Mutating a nanobody against a CBS domain-containing protein

The target was a CBS domain-containing protein from the TACK group, or one domain of it: MKVEDYMTTEVVIVDEEKSVADIAVIMGRERIGSVIVASGGKPKGIFTERDLLTTFLKEGKSLAVAVKEYASTPLIVAPAGISIYEAAYIMADKHIRRLPLVEEEELVGIITARDLVEAYAK

The starting nanobody, numbered sequentially rather than by an antibody scheme, was: EVQLVESGGGVVQPGGSLRLSCVASRIIHTILRWAWYRQTPGNQRDWLATIRYSGSTEYADSVKGRFTVSRDNAKNTVYLQMNSLRPEDTALYYCRDERNGYWGQGTLVTVSS

Folding the sequences together gives this model.
Amino acid sequence: MKVEDYMTTEVVIVDEEKSVADIAVIMGRERIGSVIVASGGKPKGIFTERDLLTTFLKEGKSLAVAVKEYASTPLIVAPAGISIYEAAYIMADKHIRRLPLVEEEELVGIITARDLVEAYAK
Amino acid sequence: EVQLVESGGGVVQPGGSLRLSCVASRIIHTILRWAWYRQTPGNQRDWLATIRYSGSTEYADSVKGRFTVSRDNAKNTVYLQMNSLRPEDTALYYCRDERNGYWGQGTLVTVSS
């Protein structure tokens, strides 16, 4: 089973200067749990709902800051041709729940720990 | 619910230029890879150009050097600049979200004297 058969291809990329406040609106309105953060047209990091809750809402910090200050970097990626078992290994080894996927260094989708669970349950 | 809307088609003389636009409205995701296609009656849609999120481009040999694809990520828009137009460029032109398979409805370009 290949990750490309289970991954999400409807990915949201935001510029690194976009505010956390604007990203929170996007996440809530579009019901998405993460955005990819790009610098100069290149994916560089990721920002998640967990990051929003643990860093800003729990700690009472301002949401008016640029996402680049808080996004997880460097972005950990894997080739879209890997198996779901290889993806699970990478996620466990890197302690991540979301794994962006690339073809020839171009972002093509994201697979999540939930996607892996759903794939195994079939 | 995804809507891609092309515009900028029209009638132009041979040797002329047109600029097509395509806007992704009511779309929630980033278009990672935009493409332009064209179609004449009775034929399959022919690929013309691709532009990636990075700005990297590829072109079909039939349009290389005459057509230029570009994108504005802030406006969720892709463009096709068409120069040195020929009667054989007459077609219905479509934009596409290559990764998700969504198509626009097309804009007509007619090149005639």

Every structure and binding outcome described here was computed, and none was measured.

Round 1. The first mutations were H29Y and R33K, both in the binder's CDR1. H29 had rested against the target's E10, while R33 had no stable partner on the target. Predicted affinity was higher, and this variant became the template, the design on which further mutations were made. Y29 reached the target's V11 as well as E10, and K33 stayed out of contact. Hydrogen bonds from the binder's T30 and Y102, to the target's V11 backbone and E10 respectively, were lost. The larger ring may have improved packing, though neither mutation was tested alone.

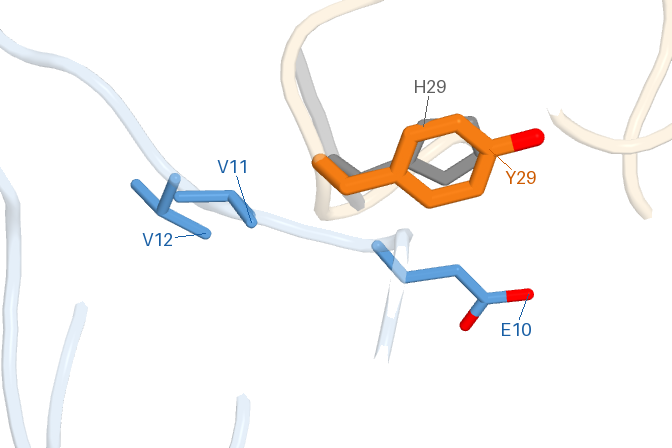
H29Y is shown with the old side chain in gray, the new one in orange, and target residues E10, V11 and V12 in blue. Each close-up shows one of several predicted models, with close polar atoms joined by dashes; the text follows the consensus of the predictions, so the two can differ.

Round 2. Next came I28P in CDR1 and S56N in CDR2. I28 had leaned on the target's helical residue E30, and S56 had only grazed the target's E106. The variant was expected to be a weaker binder, so the template stood. Both new residues kept the same partners, and the contacts did not explain the loss. Proline may have constrained the loop awkwardly.

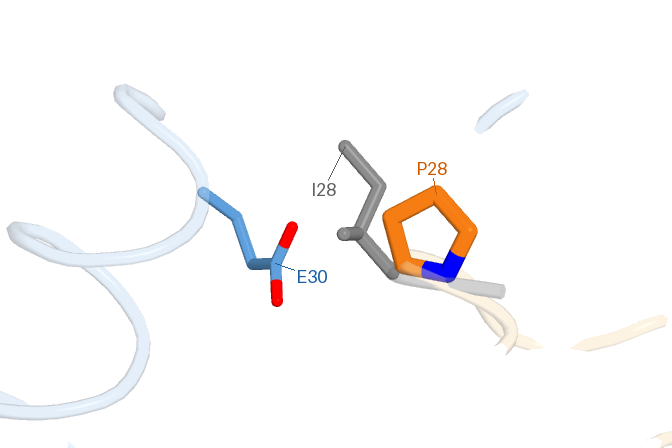
I28P is shown beside target residue E30.

Round 3. Y53F removed a hydroxyl from a CDR2 ring that lay against the target's I13, A38 and G41. This was computed to be favorable and was carried forward. F53 kept those neighbors and added the target's P43. Meanwhile, the binder's I28 reached the target's V12, and the binder's T30 lost its hydrogen bond to the target's I13 backbone. A largely nonpolar patch plausibly suited a less polar ring.

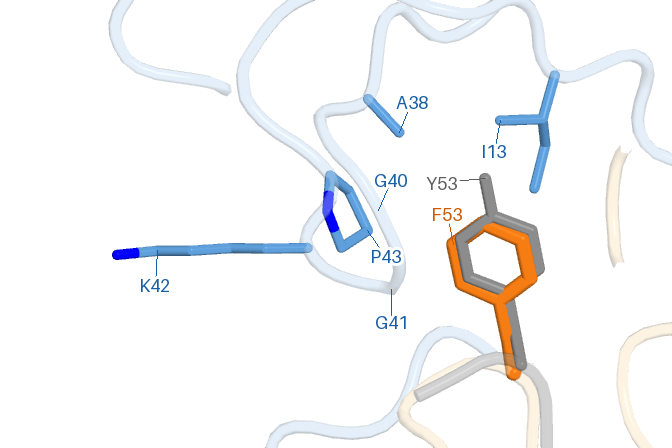
Y53F is shown among target residues I13, A38, G41 and P43.

Round 4. What about a positive charge in CDR2? S56K replaced the serine that brushed the target's E106. Predicted affinity was essentially unchanged, and the template kept its serine. The lysine merely skimmed the target's E104 and E106 without forming a salt bridge, which may be why it added nothing. The binder's T30 regained its bond to the target's I13 backbone, with no evident benefit.

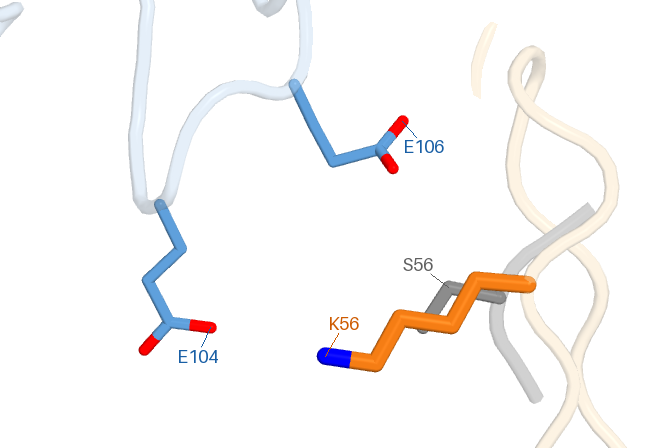
S56K is shown near target residues E104 and E106.

Round 5. T30V in CDR1 was paired with S56N. T30 had made a backbone-to-backbone hydrogen bond with the target's V11 and sat against its I13, while S56 lightly touched its E106. Predicted affinity was far lower, and both mutations were dropped. Yet V30 preserved the threonine's contacts, and N56 even hydrogen-bonded to E106, so the contacts offered no explanation. The threonine hydroxyl may have mattered, but its loss was never isolated.

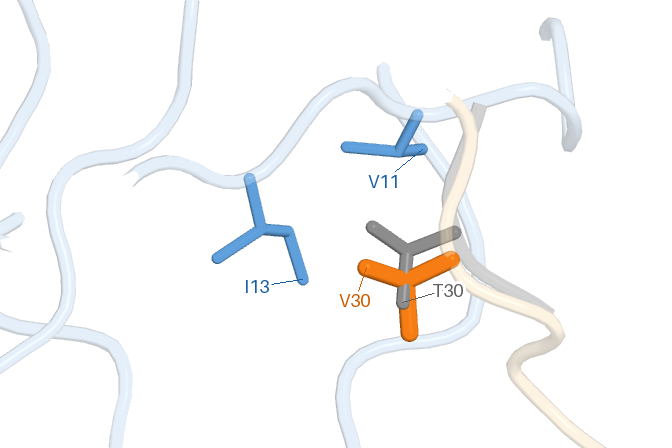
T30V is shown with target residues V11 and I13.

Round 6. This round combined S54H in CDR2 with N100L in CDR3. S54 had hydrogen-bonded to the target's E106, and N100 had both rested on and hydrogen-bonded to the target's T9. The pair was computed to be highly unfavorable and was discarded. The binder could no longer be placed reliably, leaving no new contacts to read. Replacing either small polar side chain could have been responsible.

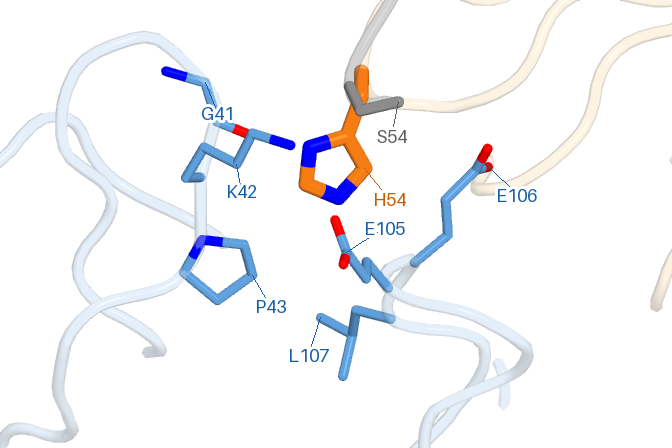
S54H is shown with target residues including K42, P43, E106 and L107.

Round 7. Y102G stripped the side chain from a CDR3 residue that made glancing contact with the target's E10. The variant was expected to bind about as well as the template, which was retained. G102 had no lasting contact, and the binder's T30 again bonded to the target's I13 backbone. Apparently the ring contributed little in this template.

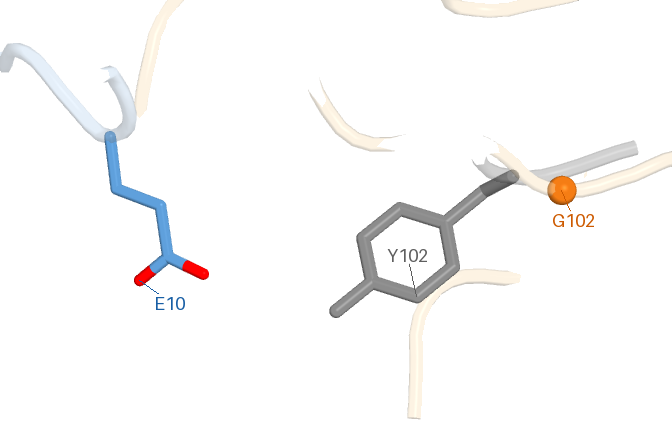
Y102G is shown beside target residue E10.

Round 8. Also in CDR3, R99P replaced an arginine that lay against the target's T9 and V108 and formed a salt bridge with its E103. The proline variant was expected to be a stronger binder and became the template. P99 kept only the contact with T9, so the contacts did not account for the gain. Perhaps proline stiffened the loop in a useful shape, while the salt bridge had been worth little once the cost of shedding water was paid.

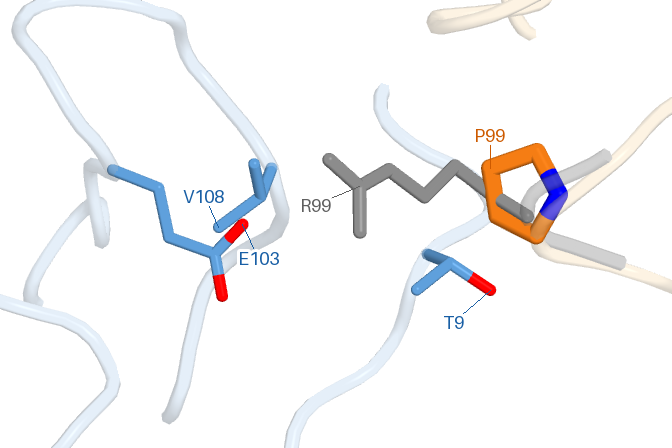
R99P is shown with target residues T9, E103 and V108.

Round 9. Y29F and N100D came together. Y29 had covered the target's E10 and V11, and N100 still held its hydrogen bond to the target's T9. Predicted affinity was much lower, and the template stayed. No trustworthy arrangement of the complex emerged. A new negative charge near an acidic stretch of the target was one plausible cause, although the missing tyrosine hydroxyl could not be excluded.

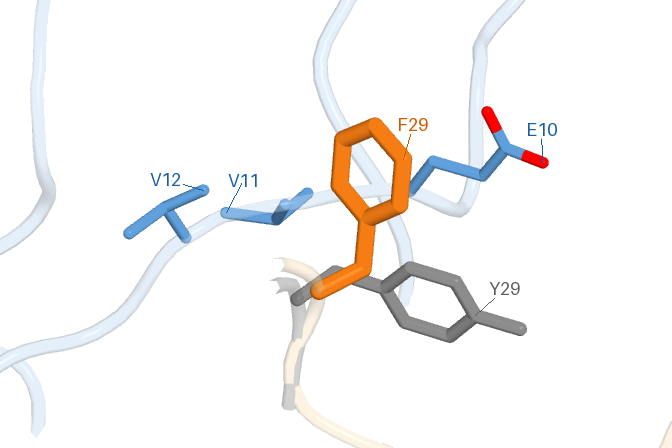
Y29F is shown with target residues E10, V11 and V12.

Round 10. L32T put a smaller, more polar residue into CDR1, where leucine had nestled against the target's strand residues L107 and V108. On its own, this was computed to be strongly unfavorable, and leucine was kept. The prediction did not settle on a dependable binding mode. Threonine probably lacked the reach and nonpolar surface to cover that hydrophobic patch.

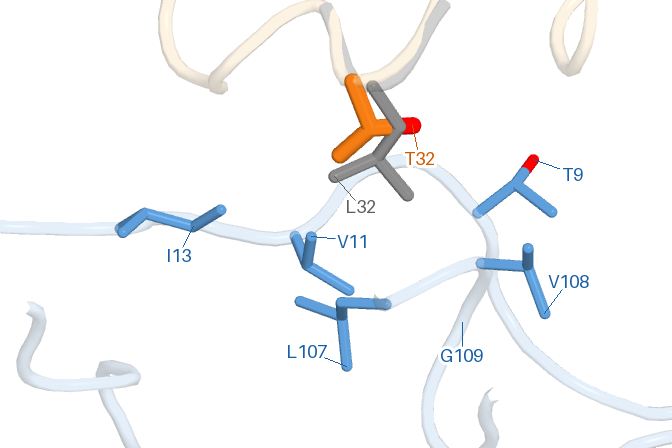
L32T is shown among target residues V11, I13, L107 and V108.

Round 11. F53D and S54P changed adjacent CDR2 residues. In this template, F53 touched the target's I13, A38 and G41, and S54 hydrogen-bonded to its E106. The variant was expected to be a far weaker binder and was set aside. Its position on the target was uncertain. Aspartate put a charge where a nonpolar ring had been, and proline removed a hydrogen-bonding hydroxyl, but this round could not separate the two.

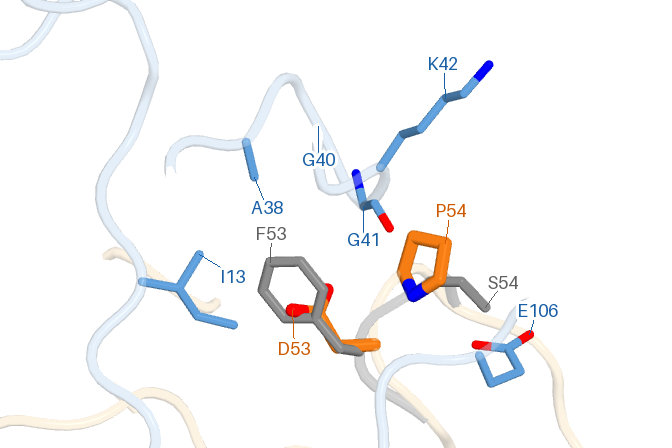
F53D and S54P are laid onto the template's pose, near target residues I13, A38, G41 and E106.

Round 12. S56K returned, now alongside I31V in CDR1. I31 had no consistent contact with the target, and S56 just brushed the target's E106. Predicted affinity was higher, and both mutations entered the template. V31 remained out of contact, but K56 now formed a salt bridge with the target's E104, and the binder's Y102 recovered its hydrogen bond to the target's E10. Since S56K alone had made no difference in round 4, the lysine may have needed I31V or the intervening R99P to position it. I31V could also have helped independently.

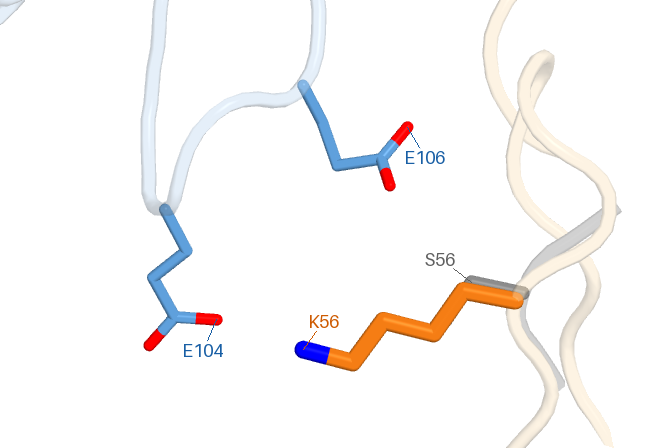
S56K is shown with target residues E104 and E106.

Round 13. I28D and Y102W followed. I28 had rested on the target's V12 and E30, and Y102 had hydrogen-bonded to its E10. The combination was computed to be very unfavorable and was not kept. D28 touched the target's I26 and E30 and formed a salt bridge with the target's R29, but sat close to the like charge of E30. W102 lay against E10 without the hydrogen bond, and the binder's Y29 lost contact with the target's V11. Repulsion and lost contacts may have outweighed the new salt bridge.

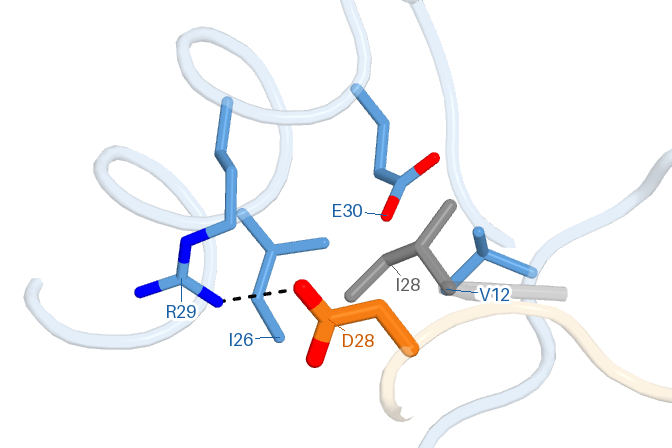
I28D is shown among target residues V12, I26, R29 and E30.

Round 14. K33V changed a CDR1 residue with no regular target partner, while N100R replaced the asparagine bonded to the target's T9. Predicted affinity was far lower, leaving the template in place. V33 found no partner either, and R100 only grazed T9. The binder's I28 also slipped off the target's V12, its L32 left the target's L107, and its Y102 lost the bond to the target's E10. The long arginine may have unsettled the interface, though K33V could have contributed.

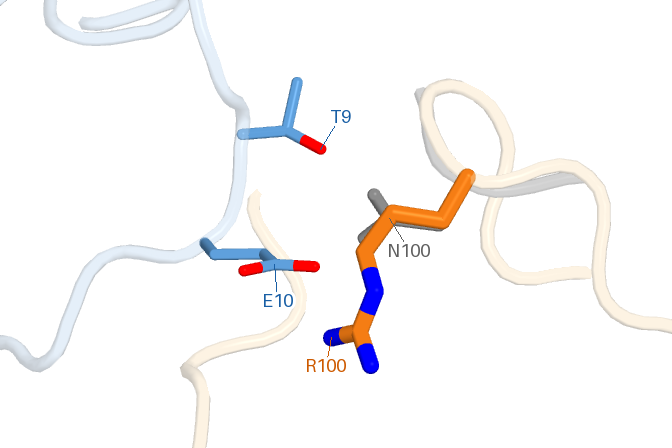
N100R is shown with target residues T9 and E10.

Round 15. T57A shortened a CDR2 side chain that had no persistent contact with the target. The mutation was computed to be roughly neutral and was not adopted. A57 likewise stayed clear, although the binder's S54 gained a backbone hydrogen bond to the target's E106. Position 57 seemed to lie outside the working interface.

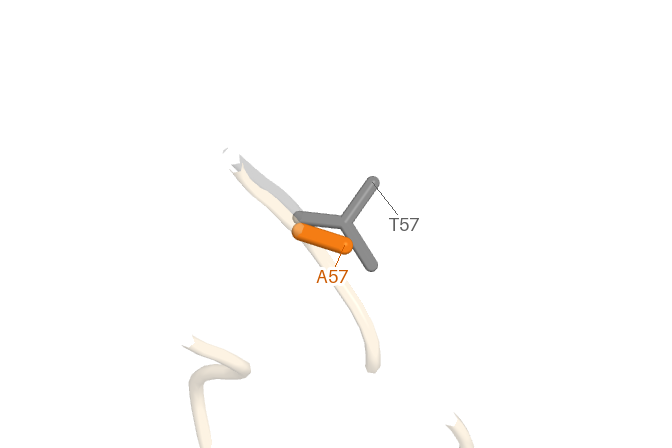
T57A is shown, with no target residue close enough to be drawn.

Round 16. F53D was now tried alone, replacing the ring that lay across the target's I13, A38, G41 and P43. The result was expected to be a much weaker binder, and phenylalanine stayed. Once again, no reliable placement was found. Aspartate was therefore enough for a large predicted loss without S54P, probably because a short, charged side chain matched this nonpolar patch poorly.

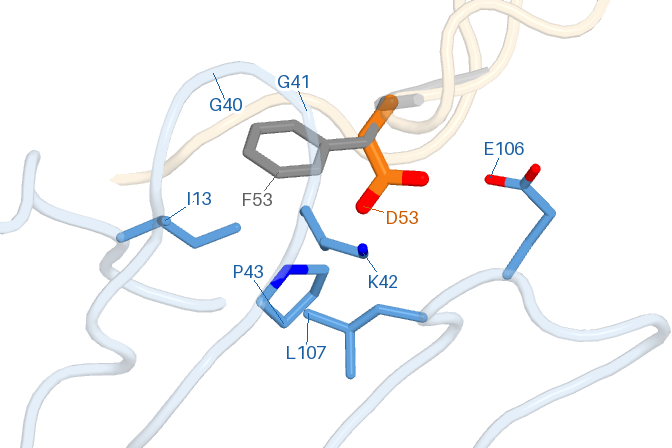
F53D is laid onto the template's pose, near target residues I13, G41 and P43.

Round 17. L32I kept the size and hydrophobicity of the leucine that touched the target's L107 and V108, but moved its branch point. Predicted affinity was lower, and leucine remained. I32 kept both partners and added the target's V11, while the binder's K56 came against the target's E106, so lost contacts were not the explanation. Branching nearer the backbone, a feature shared with threonine in round 10, may have fitted less comfortably.

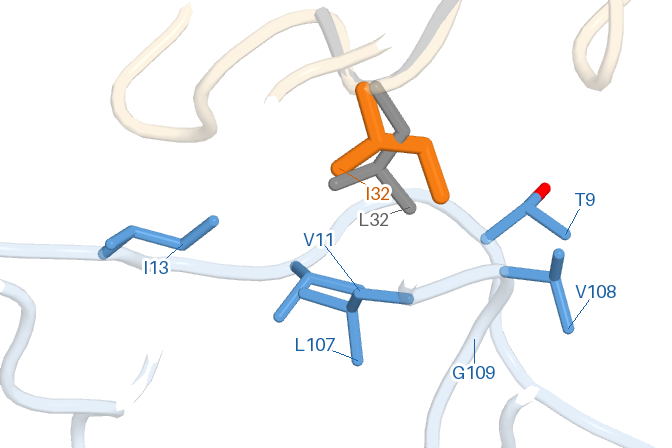
L32I is shown among target residues V11, I13, L107 and V108.

Round 18. F53R was combined with N100T. F53 had covered the target's I13, A38, G41 and P43, and N100 had hydrogen-bonded to its T9. This pair was computed to be strongly unfavorable and was rejected. R53 still touched I13 and hydrogen-bonded to the G41 backbone, but gave up A38 and P43. T100 only skimmed the target's T9 and E10. Either the reduced nonpolar coverage or the missing bond to T9 could have caused the loss.

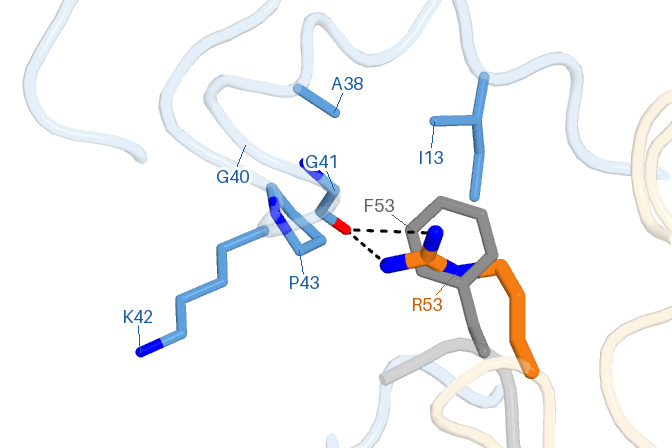
F53R is shown among target residues I13, A38, G41 and P43.

The best design overall was the template from round 12, carrying H29Y, I31V, R33K, Y53F, S56K and R99P. Its predicted affinity was far higher than that of the starting nanobody, and its interface was modelled with confidence.

Its sequence was: EVQLVESGGGVVQPGGSLRLSCVASRIIYTVLKWAWYRQTPGNQRDWLATIRFSGKTEYADSVKGRFTVSRDNAKNTVYLQMNSLRPEDTALYYCRDEPNGYWGQGTLVTVSS

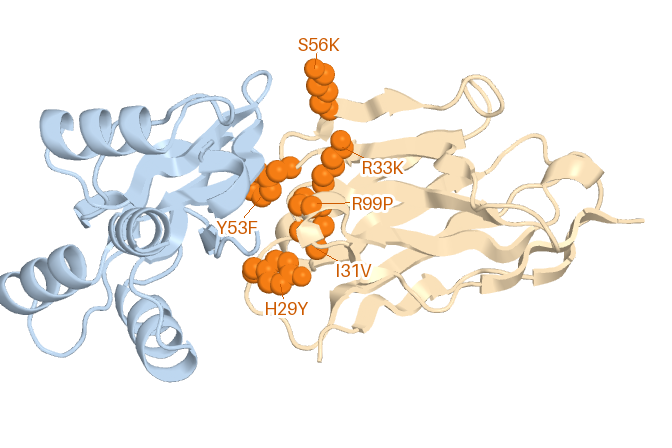
The whole final complex is shown with the target in pale blue, the binder in pale orange, and the side chains that differ from the start as orange spheres.

So what did this target want from a binder? The predictions favored nonpolar side chains at two positions: phenylalanine at 53, over the target's I13, A38, G41 and P43, and leucine at 32, against its L107 and V108. In the preferred CDR1, I28 met the target's V12 and E30, Y29 covered its E10 and V11, and T30 paired with its V11 backbone. Small polar residues at binder positions 54 and 100 hydrogen-bonded to the target's E106 and T9. The evidence for these five positions came only from paired mutations. Proline was favored at binder position 99, and lysine at 56 could reach the target's E104 in a suitable background.

The predictions argued against aspartate at binder position 53 and against threonine or even isoleucine at 32. Less directly, they discouraged arginine at 53, an acid near the target's E30, and replacing the binder's T30, S54 or N100. Alanine at 57 and glycine at 102 were tolerated but brought no predicted gain.